# Editing an antibody Fv against a 2Fe-2S ferredoxin-type protein

The target was a 2Fe-2S ferredoxin-type domain-containing protein from Burkholderiales.

Target sequence: MPSCQAQLQPSGLSFTVQPGQSLLEAALASGIFMARSCRNGTCRACMCRLASGQVRYRVEWPGLSPDEKDEGWTLPCVALPQGDVVLVAPSARRLGDDGGT

Starting Fv, numbered sequentially along each chain: VH: QVQLQESGPGLVKPSETLSLTCTVSGGSISSDNQDWGWIRQPPGKGLEWIGSIHYNGFTFYNPSLKSRVTISVDTSKNQFSLKMNSMTAADTAVYYCARGDRKESESDPDRLVFPFAYWGQGTLVTVSS VL: QSALTQPPSVSGAPGQRVAISCTGSSANIGDDTYVHWYQQLPRTAPKLLIYGNDNRASGVPDRFSGSQSGTSASLVITGLQPEDEADYFCQSTDYKHNAAVFGTGTKVTVL

The predicted pose of the binder on its target:
Amino acid sequence: MPSCQAQLQPSGLSFTVQPGQSLLEAALASGIFMARSCRNGTCRACMCRLASGQVRYRVEWPGLSPDEKDEGWTLPCVALPQGDVVLVAPSARRLGDDGGT
Amino acid sequence: QVQLQESGPGLVKPSETLSLTCTVSGGSISSDNQDWGWIRQPPGKGLEWIGSIHYNGFTFYNPSLKSRVTISVDTSKNQFSLKMNSMTAADTAVYYCARGDRKESESDPDRLVFPFAYWGQGTLVTVSS
Amino acid sequence: QSALTQPPSVSGAPGQRVAISCTGSSANIGDDTYVHWYQQLPRTAPKLLIYGNDNRASGVPDRFSGSQSGTSASLVITGLQPEDEADYFCQSTDYKHNAAVFGTGTKVTVL
């Protein structure tokens, strides 16, 4: 399984996703904060828009309705990219920033 | 030891609303490691999933039943509930509540599944005039 | 919402091997799906037997095994015992409709 690239809007941050990583796991491994709370995709705290690309879900029951999936919503904490993706994640920032920027 | 117990009326008239409650004991309903389901079984027939709920209120519904089903949770009472409108004779069944437990596959530990690991004893609901 | 297809019944003598098929569509059994199996003894609630295609639930004897390939799953019972006489249901997820889907059920008879 090849790695792929994820890009975050509007920040412009990007990171590599290794095979088997969720988008959230790959972001954290690259020093990027994304909103999160639970591991199983039910709290919806990580919910954001998938602007392009496709994902599969690591969990049997991701906390998204069929309509939300059709509208482009995703859960990075349990989403496994199927190629390059672009996410709308306005709260994303590089870890270590203290909010001075 | 977790236990689930269904309660509610055993007889419902046609066109009326079924209301069932599942009381959970020996464990907390407020957990990210579980979800909570309603499954029914007409006498002598197979199992049909009605819907499931997480303790934060997010619900999943069987599409064929969604227009007349509401599942809710009351974490303060450690309970979750089923309402099903417009009952007909075809809805006569044993109604089970069940707990879906978070499990990891040994062959792929990155995958999480939620099989229905614990079931209530079931309650027969008969729809008859 | 279609049920998963199972044979209505299978039978075997004590000590024999029986297999129960569970057939779906690409929407509910495939590469990214999981099949669970439940045993239902007469007049009792279902009991989890196999989860995630091939993992035995706690306390389930190793004569029970599960597998999944293509749009089908299988439950195999080796060394069939009289107490294995029950109904068996598979269950998967239809991810197009975000729904759990049970199989039609199989009665296992021990001869």
């Amino acid at each position: 399984m090849p790695s792929c690239q994820a890009q975050l809007q509007p920040s412009g941050l990007s990171f590599t996703v290794q095979p088997g990583q969720s988008l959230l796991e790959a972001a954290l491994a690259s020093g990027i904060f994304m909103a999160r709370s639970c591991r199983n995709g039910t709290c919806r705290a990580c919910m954001c828009r998938l602007a392009s690309g496709q994902v599969r879900y690591r969990v049997e029951w991701p906390g998204l309705s069929p309509d939300e999936k059709d509208e482009g919503w995703t859960l990075p904490c349990v989403a496994l990219p199927q190629g390059d993706v672009v996410l709308v994640a306005p709260s994303a920032r590089r870890l270590g920033d203290d909010g001075g920027t | 030891q977790v236990q689930l117990q269904e309660s509610g009326p055993g007889l419902v008239k046609p066109s009326e609303t079924l209301s069932l409650t599942c009381t959970v004991s020996g464990g907390s309903i407020s957990s990210d490691n579980q979800d909570w389901g309603w499954i029914r079984q007409p006498p002598g027939k197979g199992l049909e999933w009605i819907g499931s709920i997480h303790y934060n209120g997010f619900t999943f519904y069987n599409p064929s039943l969604k227009s007349r089903v509401t599942i809710s949770v009351d974490t303060s009472k450690n309970q979750f509930s089923l309402k099903m409108n417009s009952m007909t004779a075809a809805d006569t069944a044993v109604y089970y509540c069940a707990r879906g437990d978070r499990k990891e596959s040994e062959s792929d530990p990155d995958r999480l599944v939620f099989p229905f690991a614990y079931w209530g004893q079931g309650t027969l609901v008969t729809v008859s005039s | 919402q279609s049920a998963l297809t199972q044979p209505p019944s299978v039978s075997g003598a004590p000590g024999q091997r029986v297999a129960i098929s569970c057939t779906g569509s690409s929407a509910n059994i495939g590469d990214d799906t999981y099949v669970h199996w439940y045993q239902q003894l007469p007049r009792t609630a279902p009991k989890l037997l196999i989860y995630g295609n091939d993992n035995r639930a706690s306390g389930v004897p190793d004569r029970f095994s599960g597998s999944q390939s293509g749009t089908s799953a299988s439950l195999v019972i080796t060394g069939l015992q009289p107490e294995d006489e029950a109904d068996y249901f598979c269950q998967s997820t239809d991810y197009k409709h975000n729904a759990a889907v049970f199989g039609t059920g199989t009665k296992v008879t021990v001869l």

Every structure and outcome described here was computed, not measured in an experiment.

## Around target W61 and the charged residues nearby

Step 1 combined heavy D35Y, light T93I and light N98E. The bottom line was improved predicted binding. In CDR-H1, heavy D35 had only grazed target W61, whereas the tyrosine packed against target T42 and W61 and hydrogen-bonded to the latter's backbone. In CDR-L3, light I93 gave up the threonine's hydrogen bond to target E60 but still lay against E60 and W61. Light E98 traded a hydrogen bond to the target L64 backbone for one from its own backbone to target W61, packed against target P62 and P66, and formed a salt bridge with target K69.

Covering the tryptophan and pairing the lysine's charge were both plausible gains, though neither was isolated. This design became the incumbent, the best so far and the basis for further edits.

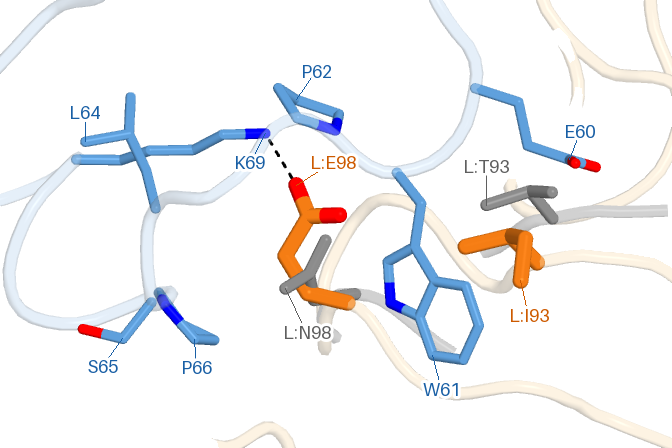
Light N98E and T93I near target E60, W61, P62, P66 and K69, with old side chains gray, new ones orange and target residues blue. Dashes in these pictures mark polar contacts in a single prediction; the description keeps to bonds found in a majority of the models.

Step 2 made heavy F60G in CDR-H2 and heavy R102Q and R111M in CDR-H3. With these in place, the binder was predicted to fall far short of the incumbent. Heavy F60 had rested against target W61, heavy R102 against target N40, and heavy R111 against target R58, near the like charge of target R56. The variant could not be placed reliably, so its contacts were unknown. Stripping an aromatic ring from beside the tryptophan was one possible cause. The edits were discarded.

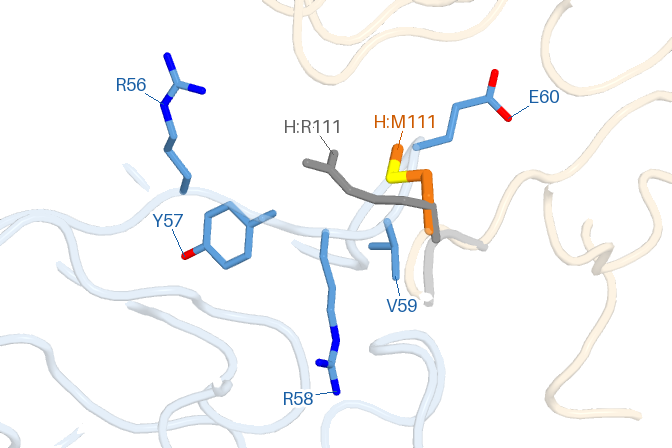
Heavy R111M beside target R56, Y57, R58, V59 and E60.

Step 3 introduced heavy D110R, light K96R and light H97L. The set can be thought of as a predicted upgrade to binding. Heavy D110, in CDR-H3, had scarcely reached target R58. The arginine packed against it despite their like charges and formed a salt bridge with target E25. Both light positions stayed at the fringe of target P66, while the light Y95 backbone gained a hydrogen bond to target K69. The salt bridge offered the most visible explanation, but it was not tested alone. All three edits were kept.

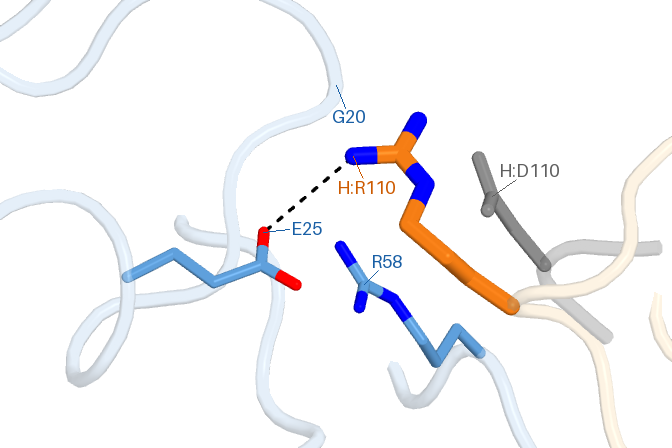
Heavy D110R with target G20, E25 and R58.

Step 4 tried heavy S52P, light H36N and light R96K. Modelled binding after these edits was far worse than the incumbent's. Heavy S52, in CDR-H2, had touched target W61, and light H36, in CDR-L1, had hydrogen-bonded to target E60. Light R96 had only brushed target P66. No dependable complex emerged for comparison. Proline, which restricts the backbone and lacks an amide hydrogen, may have distorted the tryptophan's surroundings. The incumbent stood.

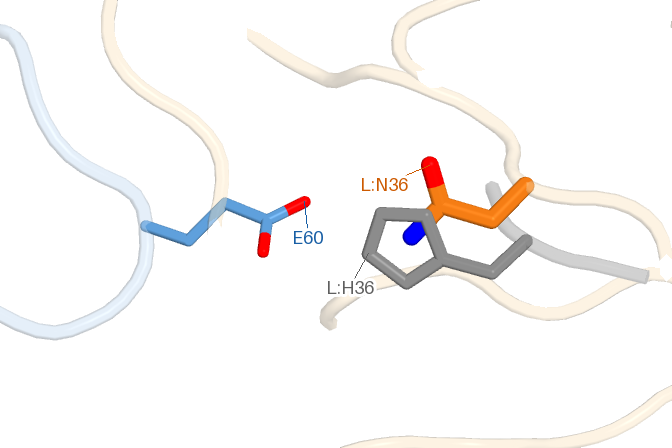
Light H36N and target E60.

Step 5 made a single edit in CDR-H3, heavy G100V. The result was stronger predicted binding. The glycine had made no lasting contact, whereas the valine packed against target W61. Heavy F114 and light Y34 also gained packing against target E60, as did light E98 against target W61. A small nonpolar side chain probably filled spare room beside the indole ring. The valine was carried forward.

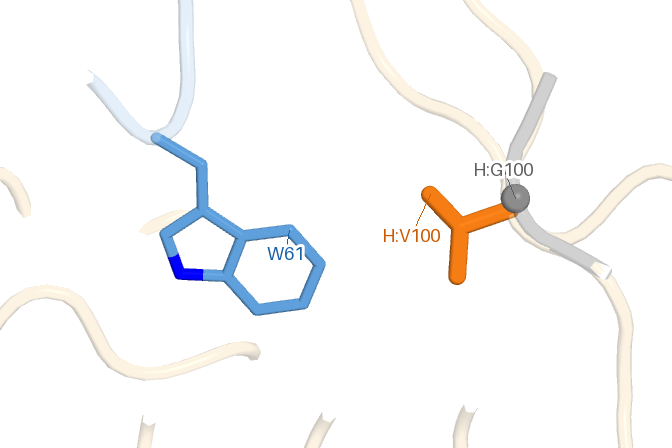
Heavy G100V beside target W61.

Step 6 combined heavy F60L, V100D and F116D. With these in place, the modelled binder appeared to underperform the incumbent by a wide margin. All three original side chains had lain against target W61, and the variant's placement was too uncertain to assign contacts. Burying carboxylates in nonpolar surroundings is costly, so the aspartates were likely culprits, although the leucine could have contributed. None was kept.

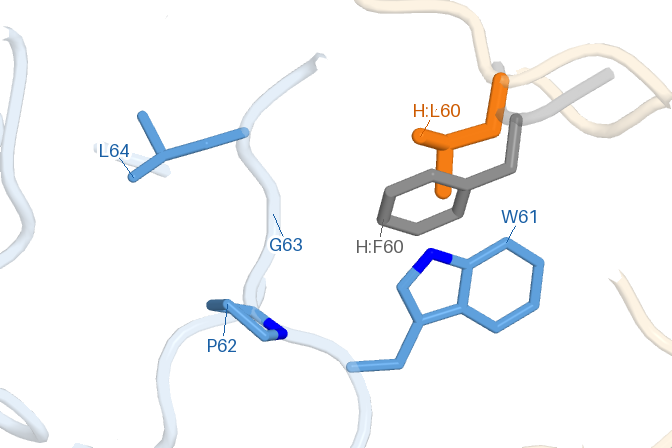
Heavy F60L with target W61, P62, G63 and L64.

## Target E60 and the flanking surfaces

Step 7 tested light H36N by itself. It is best read as a downgrade to predicted binding. The histidine's hydrogen bond to target E60 vanished, and the shorter asparagine found no stable partner, presumably for lack of reach. A new bond from the light Y34 backbone to the same glutamate evidently did not compensate. The loss was smaller than in step 4, suggesting that the other edits there had added harm. Light H36 stayed.

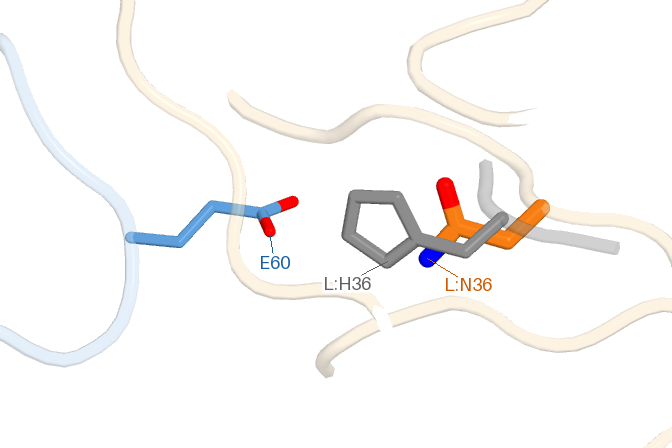
The single edit light H36N near target E60.

Step 8 made heavy F58Y in CDR-H2. Computed binding afterward was far below that of the incumbent. The phenylalanine had lain across target R44, G63, L64 and S65. The tyrosine kept most of that packing and hydrogen-bonded to the target S65 backbone. Elsewhere, some contacts formed while packing against target R56, R58 and E60 thinned. These shifts did not readily explain so large a loss, though the hydroxyl may have been costly to accommodate. The edit was rejected.

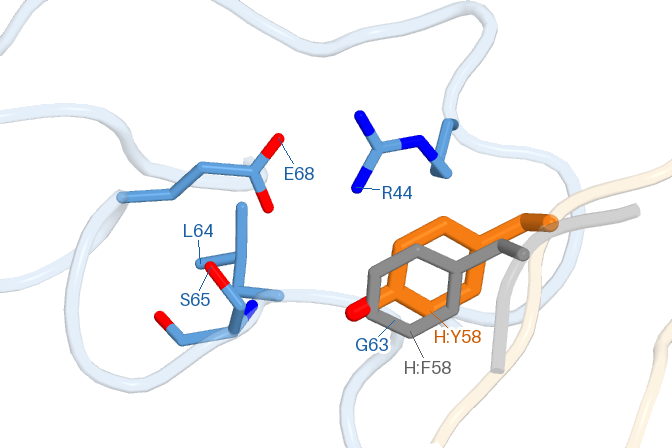
Heavy F58Y among target R44, G63, L64, S65 and E68.

Step 9 joined heavy R110G, heavy F116I and light L97G. The net effect was poorer predicted binding. Heavy G110 lost the salt bridge to target E25 and hardly reached target R58, and heavy I116 lost the ring's contact with target W61. Light position 97 remained peripheral to target P66. Either heavy edit could have accounted for the decline, as could added loop flexibility from the glycines. The incumbent was retained.

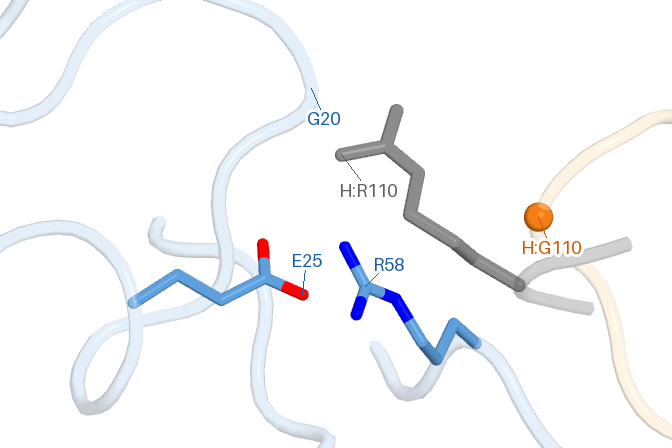
Heavy R110G with target G20, E25 and R58.

## From target C38 to T42 and across to K69

Step 10 enlarged a CDR-H3 ring through heavy F114W. With tryptophan in place, the binder was expected to underperform the incumbent. The phenylalanine's packing against target T42 and E60 survived, as did its backbone hydrogen bond to E60. The new residue also touched target W61 and bonded to the target E60 backbone, while light D32 lost packing against target R56. The contacts gave no clear reason for the decline, although the larger ring may have strained the fit. Heavy F114 remained.

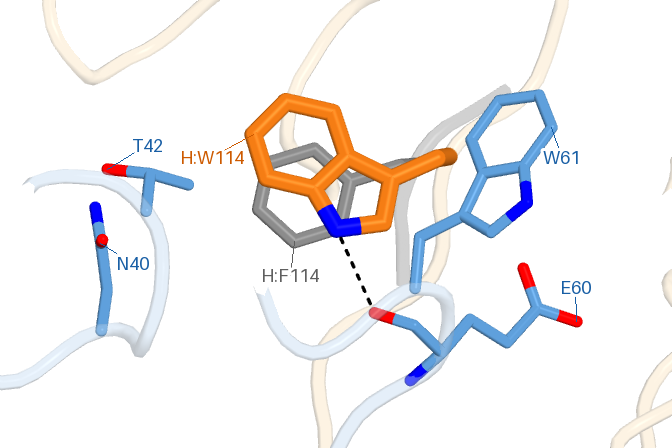
Heavy F114W beside target N40, T42, E60 and W61.

Step 11 made heavy D32Y, light Y34F and light E98D. Together they amounted to a large downgrade in predicted binding. In CDR-H1, heavy Y32 still packed against target C38 and added C43, but lost the backbone hydrogen bond to target N40. In CDR-L1, light F34 drew away from target E60. Light D98 kept the backbone bond to target W61 and the salt bridge to target K69, yet lost its packing against target W61, P62 and P66. The shorter acid thus preserved charge pairing without preserving fit, though its share of the loss was unknown. The set was dropped.

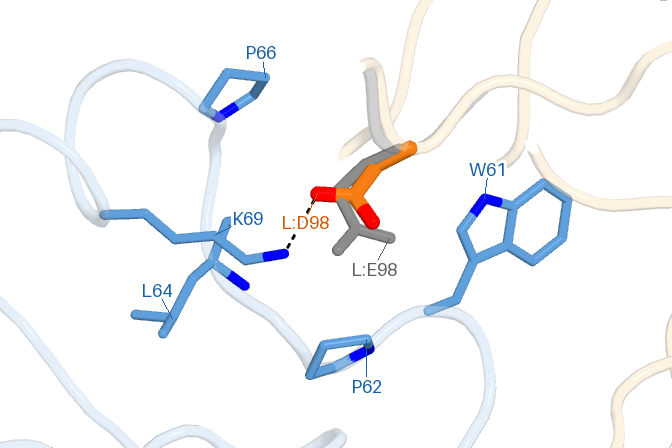
Light E98D near target W61, P62, L64, P66 and K69.

Step 12 introduced heavy L112T in CDR-H3. Predicted binding after the edit was worse than the incumbent's. The leucine had packed against target N40 and V59. The threonine lost that packing, although its backbone still paired with that of target E60 and now also R58. Nearby, heavy R110 lost its salt bridge to target E25. The longer nonpolar side chain probably helped to seat the loop, and it was retained.

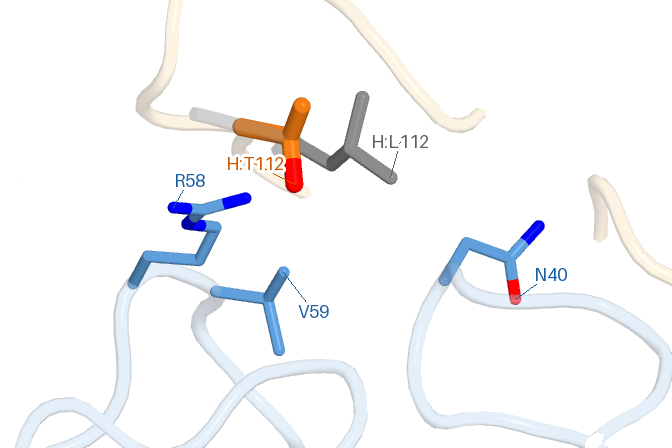
Heavy L112T with target N40, R58 and V59.

Step 13 made heavy R102I, also in CDR-H3. The bottom line was better computed binding. Both arginine and isoleucine packed against target N40, so the direct contact did not explain the gain. Heavy F114 added packing against target V59 and W61, light E98 shifted its packing from target W61 to K69, and light D32 lost packing against target R56. A compact, uncharged residue may have let the loop settle more closely. This design became the incumbent.

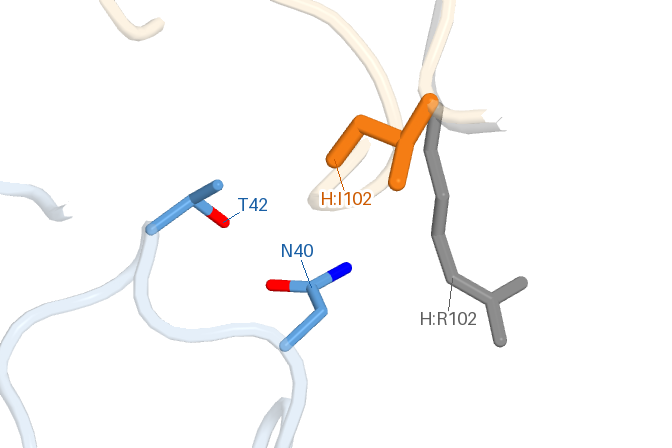
Heavy R102I beside target N40 and T42.

Step 14 tried light Y95S in CDR-L3. With serine in place, the binder appeared roughly to match the incumbent in predicted binding. Both residues hydrogen-bonded to target K69 through their own backbone, which probably explained why the ring was dispensable. The incumbent kept its tyrosine.

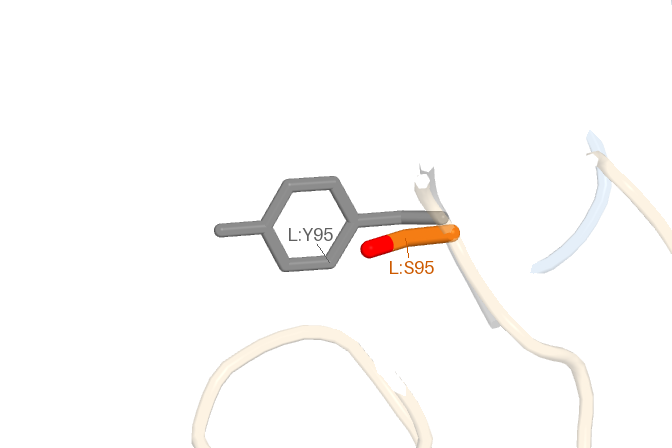
Light Y95S, with no target residue close enough to be drawn.

Step 15 combined heavy F60H, heavy F114A and light D54S. These can be thought of as a steep downgrade to modelled binding. Heavy H60 still lay against target W61 and added a hydrogen bond to the target P62 backbone. Light position 54, in CDR-L2, had no persistent contact before or after. Heavy A114 kept its backbone bond to target E60 but lost the ring's packing against target T42, V59, E60 and W61. Heavy V100 and F116 also parted from target W61. Removal of the heavy F114 ring was the likeliest cause, though not an isolated one. The edits were discarded.

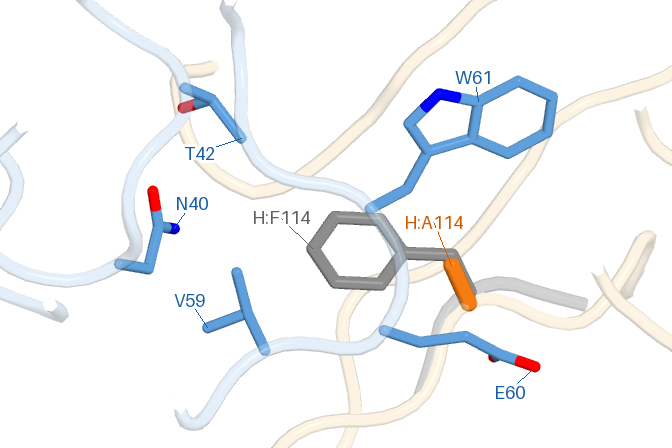
Heavy F114A with target N40, T42, V59, E60 and W61.

## The whole interface

The best design came from step 13 and was predicted to bind far better than the starting Fv. It carried heavy D35Y, G100V, R102I and D110R, with light T93I, K96R, H97L and N98E.

Final Fv: VH: QVQLQESGPGLVKPSETLSLTCTVSGGSISSDNQYWGWIRQPPGKGLEWIGSIHYNGFTFYNPSLKSRVTISVDTSKNQFSLKMNSMTAADTAVYYCARVDIKESESDPRRLVFPFAYWGQGTLVTVSS VL: QSALTQPPSVSGAPGQRVAISCTGSSANIGDDTYVHWYQQLPRTAPKLLIYGNDNRASGVPDRFSGSQSGTSASLVITGLQPEDEADYFCQSIDYRLEAAVFGTGTKVTVL

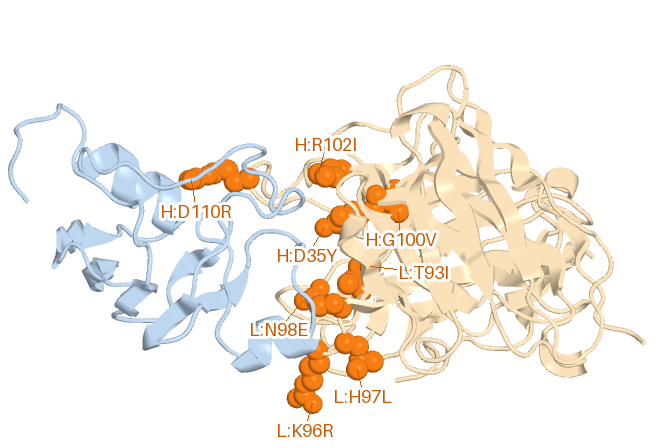
The final complex, with the target pale blue, the binder pale orange and side chains that differ from the start as orange spheres.

The predictions favored a largely aromatic and nonpolar enclosure for target W61, including heavy Y35, W49, F60, V100, F114 and F116 and light I93 and A100. Single edits supported valine over glycine at heavy 100, isoleucine over arginine at heavy 102, and leucine over threonine at heavy 112. They also favored phenylalanine at heavy 58 and 114, and a histidine at light 36 able to reach target E60. With less certainty, since the evidence came from grouped edits, they favored long charged side chains: heavy R110 for target E25 and light E98 for target K69.

The designs predicted to bind less well included those that put aspartates into the tryptophan's enclosure, removed its surrounding rings, or shortened side chains that packed against the target. A hydroxyl at heavy 58 and a larger ring at heavy 114 were also disfavored, even though each added hydrogen bonding.